A phenylalanine sits on a β-strand near the middle of this site, with a glutamate, several arginines and a run of serines on the strands around it. The target was a lipoprotein from Gammaproteobacteria, possibly a single domain of it, and the binder was a nanobody. All structures and binding effects here were predicted by a model and are not laboratory observations.

Target sequence: MERRAFTSLLCLMLLGFQAQASSTYRCNSRLVSLEATTTEVRSKCGEPASSSLVGYKEVIDDYGYRQEVAVEEWIYGPNHGMLHFLRFEGSRLRGIRSRRGN

Starting nanobody: QVQLQESGGGLVQPGGSLRLSCAASGRTFGILLMSWFRQAPGKEREFVAVAFVSSGRTFYADSVQGRFTVSRDDAKNTVYLQMNSLKPEDTAVYYCAIIRASLSGGYDEYWGQGTQVTVSS

The two are predicted to dock like this:
């Protein structure tokens, strides 16, 4: 029993480097927030270090219809050892995660 | 699930070269980047190099810049680390790591088991 508790504590220490969720991303003295368009983010933050199509997902539009939208991940950085992952769905920023790249 | 297998480690003299490989297998779609880290005995694990999958851009730790080169074979989901002008302070276990995005919005981090590099005369 005590060895399981020790192992659980060790696992929590290893998880301390998980990505952190955010509602804003700061770049070049500017901020972008969730729901920003790809155009706004590129205009404020410049070209990402990498952008990837990671798939498609179904969403329900304002009229109740099913739509497929592209899911893209943009990576900014490394900036002071940090990587910033911006997830876009249908050209709208839906997620911002940051973690140490180094 | 992604499995990572490092290979290519060994014993080499100072000034020598080694090439490490890391092959990713399993659910490899959505891999955003592939990295190399190293850990010497008694030290914290440190970043060595990263290759971004989509753009092909690479970044290096200052301590290896100019001596190490990271590259990828897209068709094989394999990242390489060419290590030249090796020094005793490069002695470490070298780990491959990847970050994969999911459609649910999460990110998964996977690590290999490591390969030993020893630089000694």
């Amino acid at each position: 029993m005590e060895r399981r508790a020790f192992t659980s504590l060790l696992c929590l220490m290893l998880l301390g480097f998980q990505a952190q969720a955010s509602s804003t991303y700061r770049c070049n003295s500017r901020l972008v927030s969730l729901e920003a368009t790809t155009t706004e983010v590129r205009s404020k933050c410049g070209e990402p270090a990498s952008s990837s199509l990671v798939g498609y997902k179904e969403v329900i539009d304002d009229y109740g219809y099913r739509q497929e939208v592209a899911v893209e991940e943009w990576i900014y950085g490394p900036n002071h050892g940090m990587l910033h992952f911006l997830r876009f769905e249908g050209s709208r920023l839906r997620g911002i995660r940051s973690r140490r790249g180094n | 699930q992604v499995q990572l297998q490092e290979s290519g480690g060994g014993l080499v003299q100072p000034g020598g070269s080694l090439r490490l490989s890391c092959a990713a297998s399993g659910r490899t779609f959505g891999i955003l980047l592939m990295s190399w880290f190293r850990q010497a005995p008694g030290k914290e694990r440190e970043f060595v190099a990263v290759a971004f999958v989509s753009s092909g851009r690479t970044f290096y730790a200052d301590s290896v810049q100019g001596r190490f080169t990271v590259s990828r074979d897209d068709a094989k989901n394999t990242v390489y680390l060419q290590m030249n002008s090796l020094k005793p302070e490069d002695t470490a276990v070298y780990y491959c790591a990847i970050i994969r995005a999911s459609l649910s919005g999460g990110y998964d981090e996977y690590w290999g088991q490591g390969t030993q590099v020893t630089v000694s005369s």

Numbering runs sequentially along each chain and follows no antibody scheme. In the starting model, the binder's CDR1 and CDR3 met that phenylalanine, target F85, while CDR2 lay along target A49 to S52. Each round made substitutions in the parent sequence, the best nanobody up to that point.

## Round 1: S54T/Y107S

S54T/Y107S scored about level with the parent sequence and was not kept. Binder S54 in CDR2 had hydrogen-bonded to the backbone of target S51, while Y107 in CDR3 had bonded to target E73 and packed against F85 and R97. The variant docked differently, with T54 bonding to target E68 and S107 to target K57, so the tie said little about the original pose.

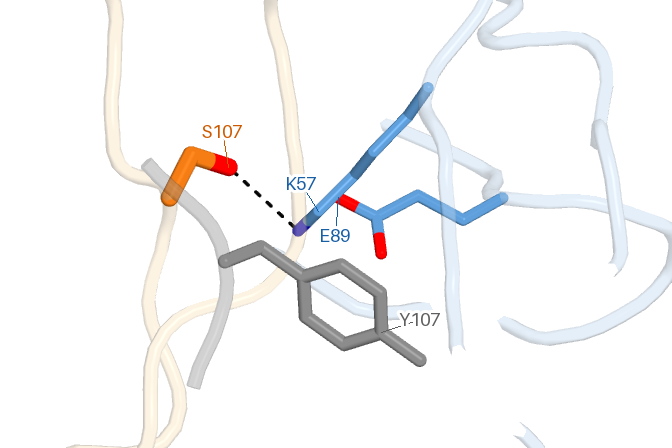
Y107S near target K57 and E89, with the old binder laid onto the new pose (old side chain gray, new one orange, target residues blue). Here and below, any dashes link polar atoms that lie close in one sampled model; the text follows the consensus of the predictions, so the two can differ.

## Round 2: S54T/G105A

S54T/G105A scored far below the parent sequence. The model could not place it reliably. Threonine added a branch beside the target's serine-rich strand, and alanine replaced a flexible CDR3 glycine that had grazed target R87. Either could have strained the fit.

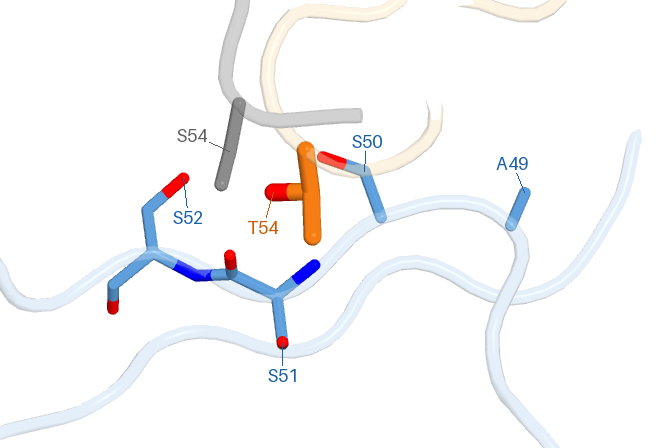
S54T laid onto the earlier pose, with target A49 to S52.

## Round 3: F52W/Y107K

F52W/Y107K also fell far below the parent sequence, with no dependable docking. Binder F52 had rested on target A49, S50 and I75, where tryptophan may have been too bulky. Lysine at binder position 107 removed a ring and would have brought positive charge near target R97.

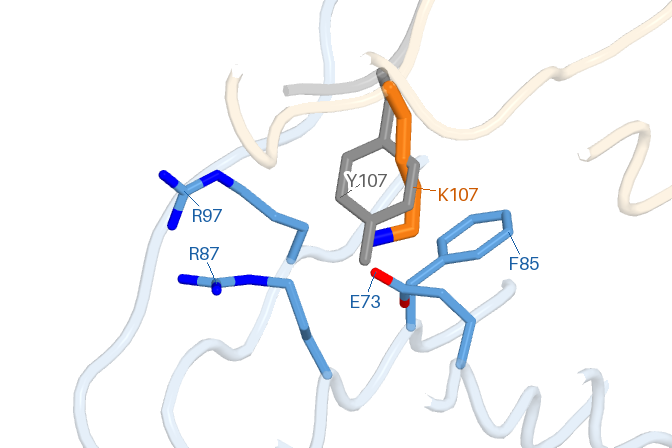
Y107K laid onto the earlier pose, with target E73, F85, R87 and R97.

## Round 4: I99Y/G106S

I99Y/G106S scored above the parent sequence and replaced it. In CDR3, Y99 packed against target F85 and R99 as isoleucine had, and position 106 stayed without a lasting contact. Binder L33 also reached target L83, and binder L103 reached target Y56. A flat ring may suit the phenylalanine and arginine surface, but the serine could equally have helped by shaping the loop.

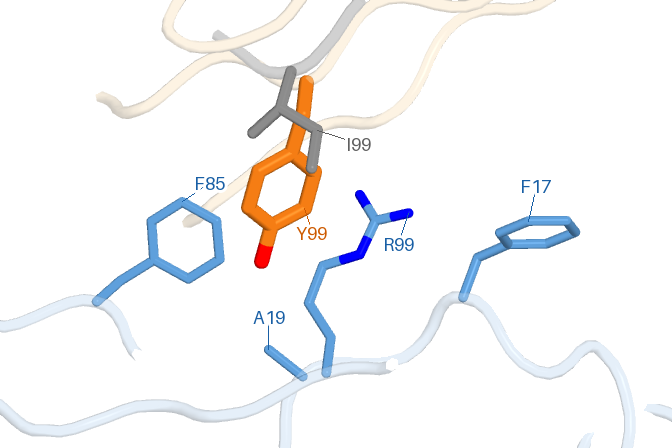
I99Y with target F17, A19, F85 and R99.

## Round 5: F52L

F52L on its own scored above the parent sequence and was carried forward. The phenylalanine had touched target A49, S50, I75 and L83, whereas leucine kept only A49 and S50. Binder L103 also lost target Y56. These losses did not explain the gain, though a smaller side chain may have seated CDR2 more comfortably.

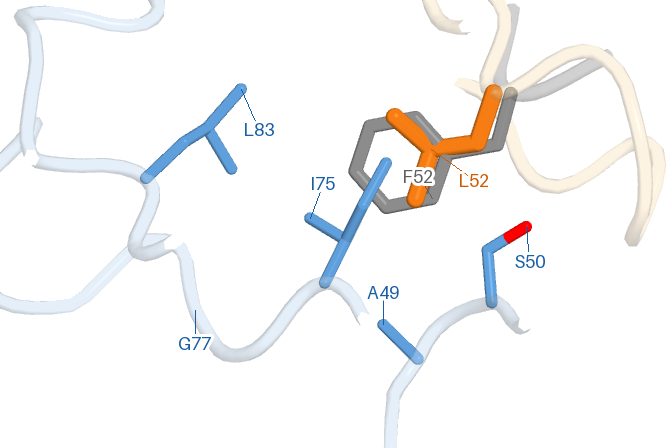
F52L with target A49, S50, I75, G77 and L83.

## Round 6: L103D/G105Q/Y107S

With L103D/G105Q/Y107S, the design scored far below the parent sequence. No trustworthy complex emerged. Binder L103 had covered target V54, G55 and V71, a nonpolar patch where aspartate would be costly to bury. However, the glycine near target R87 and the tyrosine bonded to target E73 were lost as well, so the cause was not isolated.

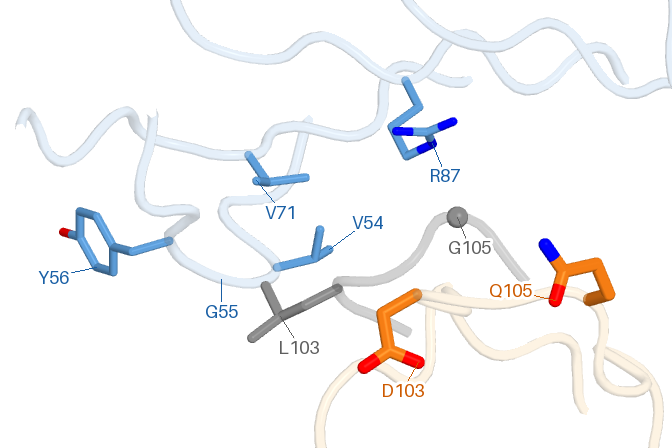
L103D and G105Q with target V54, G55, Y56, V71 and R87.

## Round 7: V50L/S54G/R57K

V50L/S54G/R57K scored above the parent sequence and took its place. Binder position 54 traded its bond to the backbone of target S51 for one from its own backbone to target S50, perhaps because glycine let CDR2 turn more freely. Binder K57 lay on target A49 as arginine had, and L50, like valine, made no steady contact. Elsewhere, binder L103 regained target Y56 and E109 met target F17, while L33 left target L83.

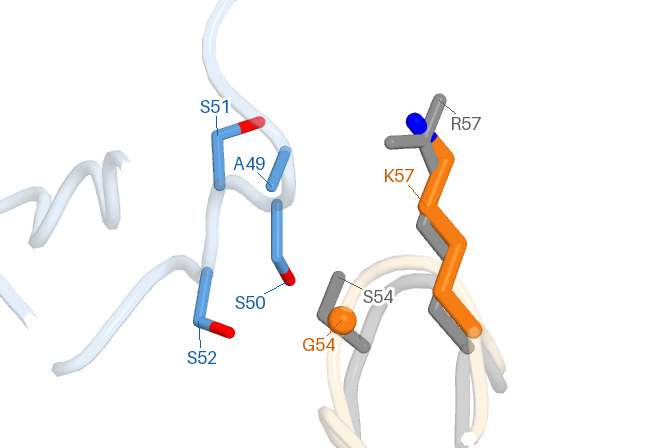
S54G and R57K with target A49 to S52.

## Round 8: F29W/L33F/Y99W

F29W/L33F/Y99W scored on a par with the parent sequence, which stayed in place. In CDR1, W29 settled on target V54, previously only grazed, and F33 added target L83 and R99 to its F85 contact. Binder W99 kept target F85 and R99 and added A19. Larger rings fitted, but covering more surface brought no predicted benefit.

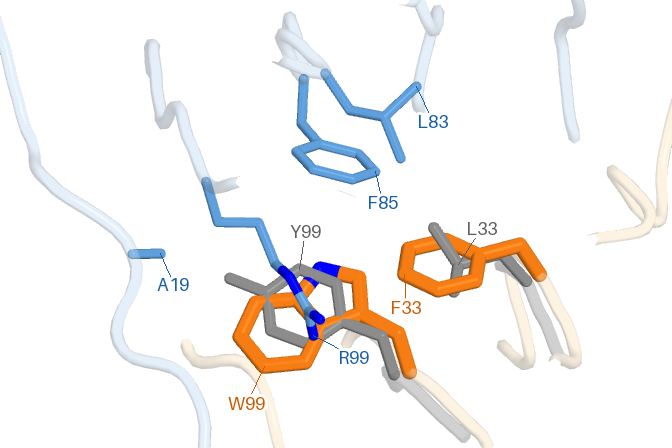
Y99W and L33F with target A19, L83, F85 and R99.

## Round 9: S104L

S104L left the score essentially unchanged and was dropped. The CDR3 serine had only brushed target R87, and leucine found no regular partner, suggesting that this side chain contributed little.

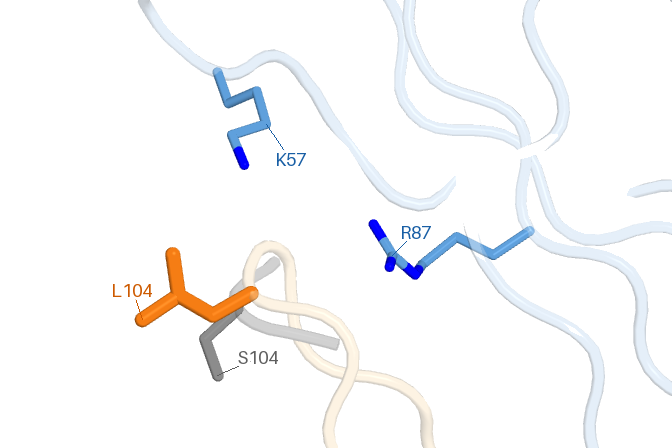
S104L with target K57 and R87.

## Round 10: K57D/Y99E

K57D/Y99E came in far below the parent sequence. Binder E99 formed salt bridges with target R97 and R99 but gave up the packing on F85. Binder D57 nearly lost target A49, and the backbone bonds from G54 and S55 to target S50 disappeared. Exposed charge pairs compete with water and apparently could not offset these losses.

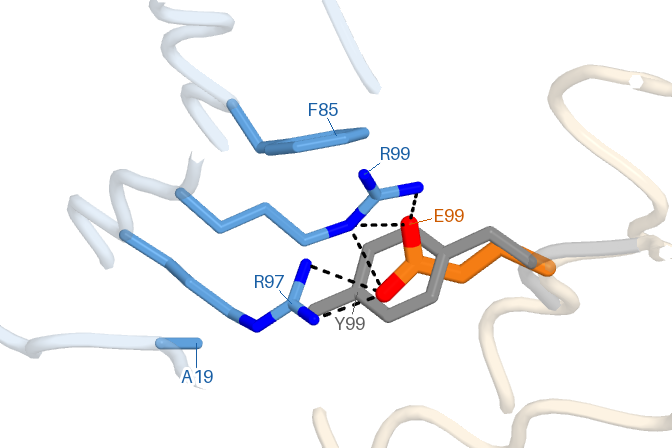
Y99E with target A19, F85, R97 and R99.

## Round 11: A101S

A101S scored much the same as the parent sequence and was not adopted. In CDR3, serine kept alanine's packing against target E73 and added a hydrogen bond to it. That bond may only have repaid the cost of taking the hydroxyl out of water.

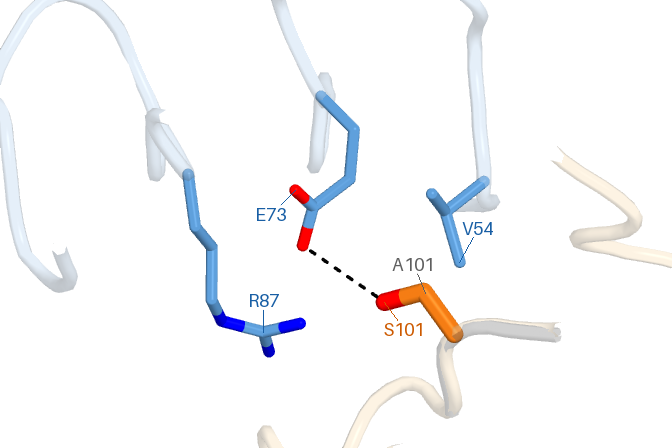
A101S with target V54, E73 and R87.

## Round 12: L52F/K57R/Y99I

L52F/K57R/Y99I, which restored three starting residues, scored below the parent sequence. Binder F52 added target P78 and L83 to the A49, S50 and I75 that leucine by then touched. Binder R57 stayed on target A49, and I99 added target F17 to F85 and R99. Meanwhile, target S50 lost its bonds to the backbone of binder G54 and S55 and gained one from V53. As in round 5, the wider reach of phenylalanine accompanied a poorer result.

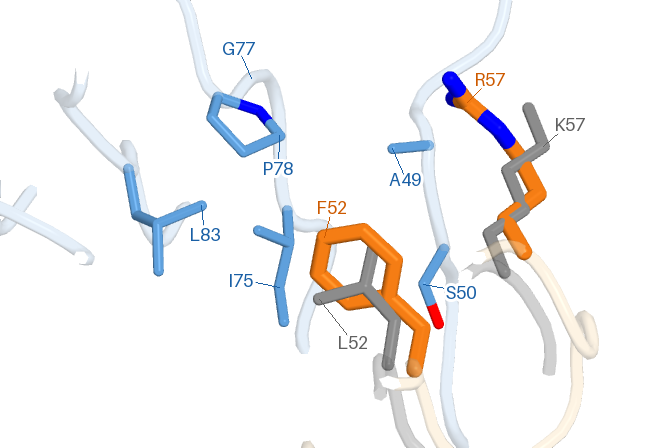
L52F and K57R with target A49, S50, I75, G77, P78 and L83.

## Round 13: K57R

Alone, K57R scored about even with the parent sequence, so lysine remained. Both long side chains packed against target A49. This suggested that the other substitutions accounted for the outcomes of rounds 7 and 12.

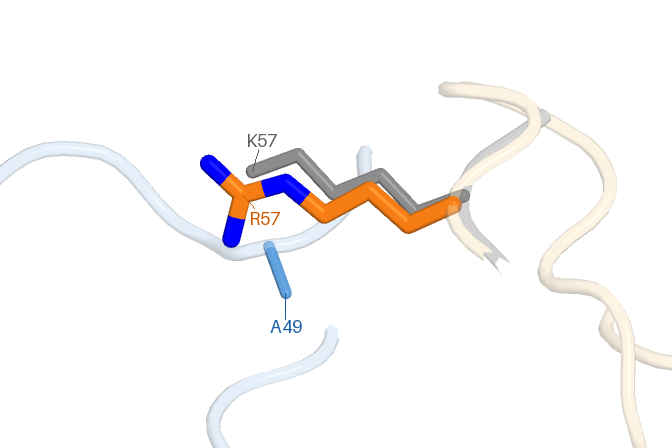
K57R with target A49.

## Round 14: V53Y/L103F/S104K

V53Y/L103F/S104K scored neither clearly above nor below the parent sequence and was set aside. Binder F103 kept target G55 and V71 and reached K57, but lost V54, Y56 and the backbone bond to R87. Binder Y53 only skimmed target S50, as valine had, and K104 made no stable contact. The patch under position 103 seemed to accept another hydrophobic shape.

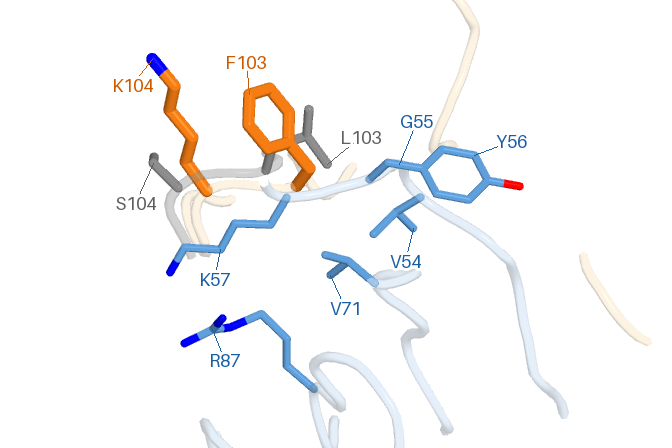
L103F and S104K with target V54 to K57, V71 and R87.

## Round 15: L33N/Y107H

L33N/Y107H dropped far below the parent sequence, and its placement on the target was uncertain. Binder L33 and Y107 had both packed against target F85. Two more polar side chains probably covered that ring poorly, and the shorter histidine may not have reached target E73.

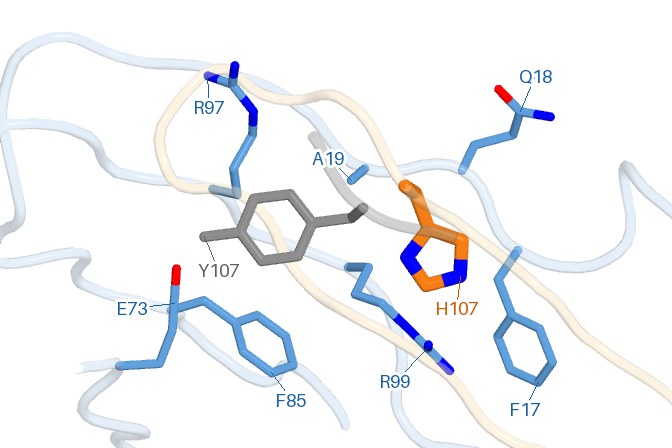
Y107H laid onto the earlier pose, with target residues including E73, F85, R97 and R99.

## Round 16: G54S/Y99G

G54S/Y99G scored below the parent sequence. Binder S54 exchanged the bond to target S50 for its original contacts with S51 and S52. Glycine at binder position 99 left target F85 and R99 without that side chain's packing, and binder S102 and L103 lost their backbone bonds to target R87. Either loop could have caused the decline.

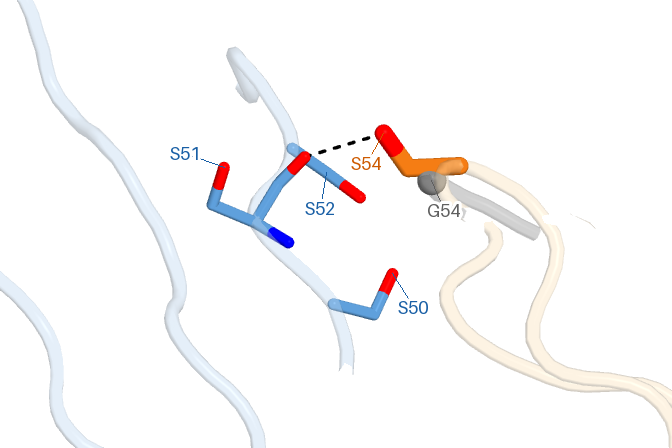
G54S with target S50, S51 and S52.

## Round 17: F59V/Y107L

F59V/Y107L landed below the parent sequence. Binder L107 still packed against target F85 and R97 but, lacking a hydroxyl, lost the bond to E73. In CDR2, V59 kept phenylalanine's contact with target P78, while the backbone bonds from G54 and S55 to target S50 broke. Both the missing hydroxyl and the CDR2 shift were plausible causes.

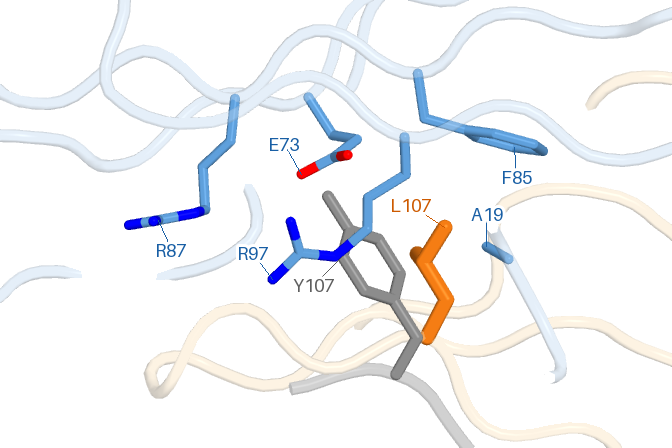
Y107L with target A19, E73, F85, R87 and R97.

## Round 18: S55G

S55G roughly matched the score of the parent sequence and was not retained. Binder S55 had hydrogen-bonded to target A49 and S50, whereas glycine held neither. Binder G54 also lost target S50, but V53 bonded to it instead, and binder L33 and L52 reached target L83. These new contacts may have compensated.

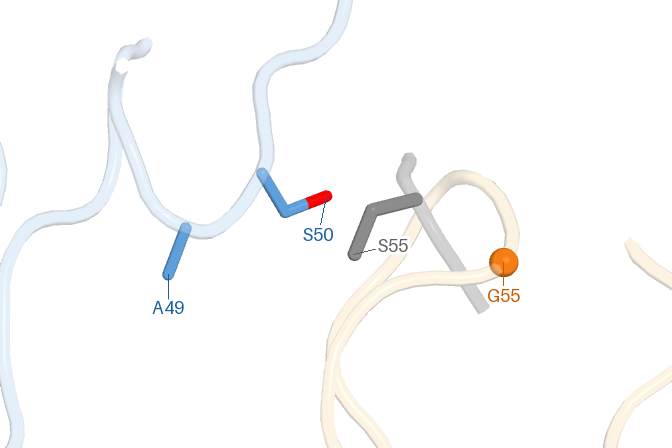
S55G with target A49 and S50.

## The resulting design

The best design came from round 7 and carried V50L/F52L/S54G/R57K/I99Y/G106S. It scored far above the starting nanobody, with a confidently predicted interface.

Final nanobody: QVQLQESGGGLVQPGGSLRLSCAASGRTFGILLMSWFRQAPGKEREFVALALVGSGKTFYADSVQGRFTVSRDDAKNTVYLQMNSLKPEDTAVYYCAIYRASLSGSYDEYWGQGTQVTVSS

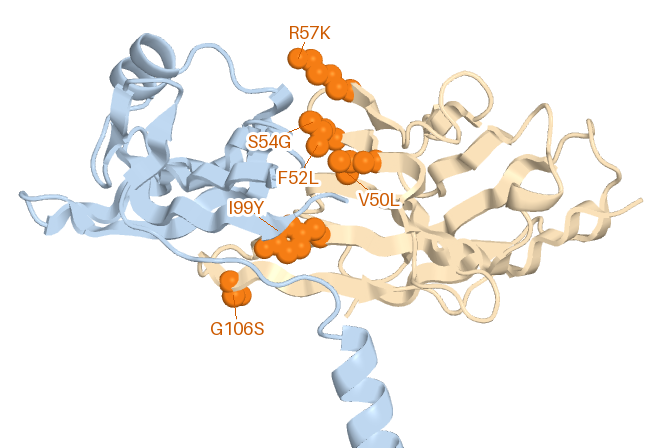
The final complex, with the target pale blue, the binder pale orange and side chains that differ from the start as orange spheres.

## What the target wants

The predictions favored nonpolar cover for target F85, supplied by binder L32, L33, Y99 and Y107. Tyrosine suited position 107 because it could also bond to target E73 and lie against R97. Binder position 103 did well with a hydrophobic side chain near target G55 and V71. Framework residues F37, F47 and W111 completed the interface at target F17 and N102.

Along target A49 and S50, the model preferred a compact CDR2 with backbone hydrogen bonding. Leucine at binder position 52 was the only gain traced to a single substitution. Glycine at 54 belonged to the best design, and lysine or arginine served equally at 57.

The predictions argued against combinations that put charged or small polar residues in place of the packing at binder positions 33, 99 and 103, even when salt bridges formed. Every variant lacking Y107 scored lower or docked differently, although each carried other substitutions too. Extra bulk or an added hydrogen bond did not by itself improve predicted binding.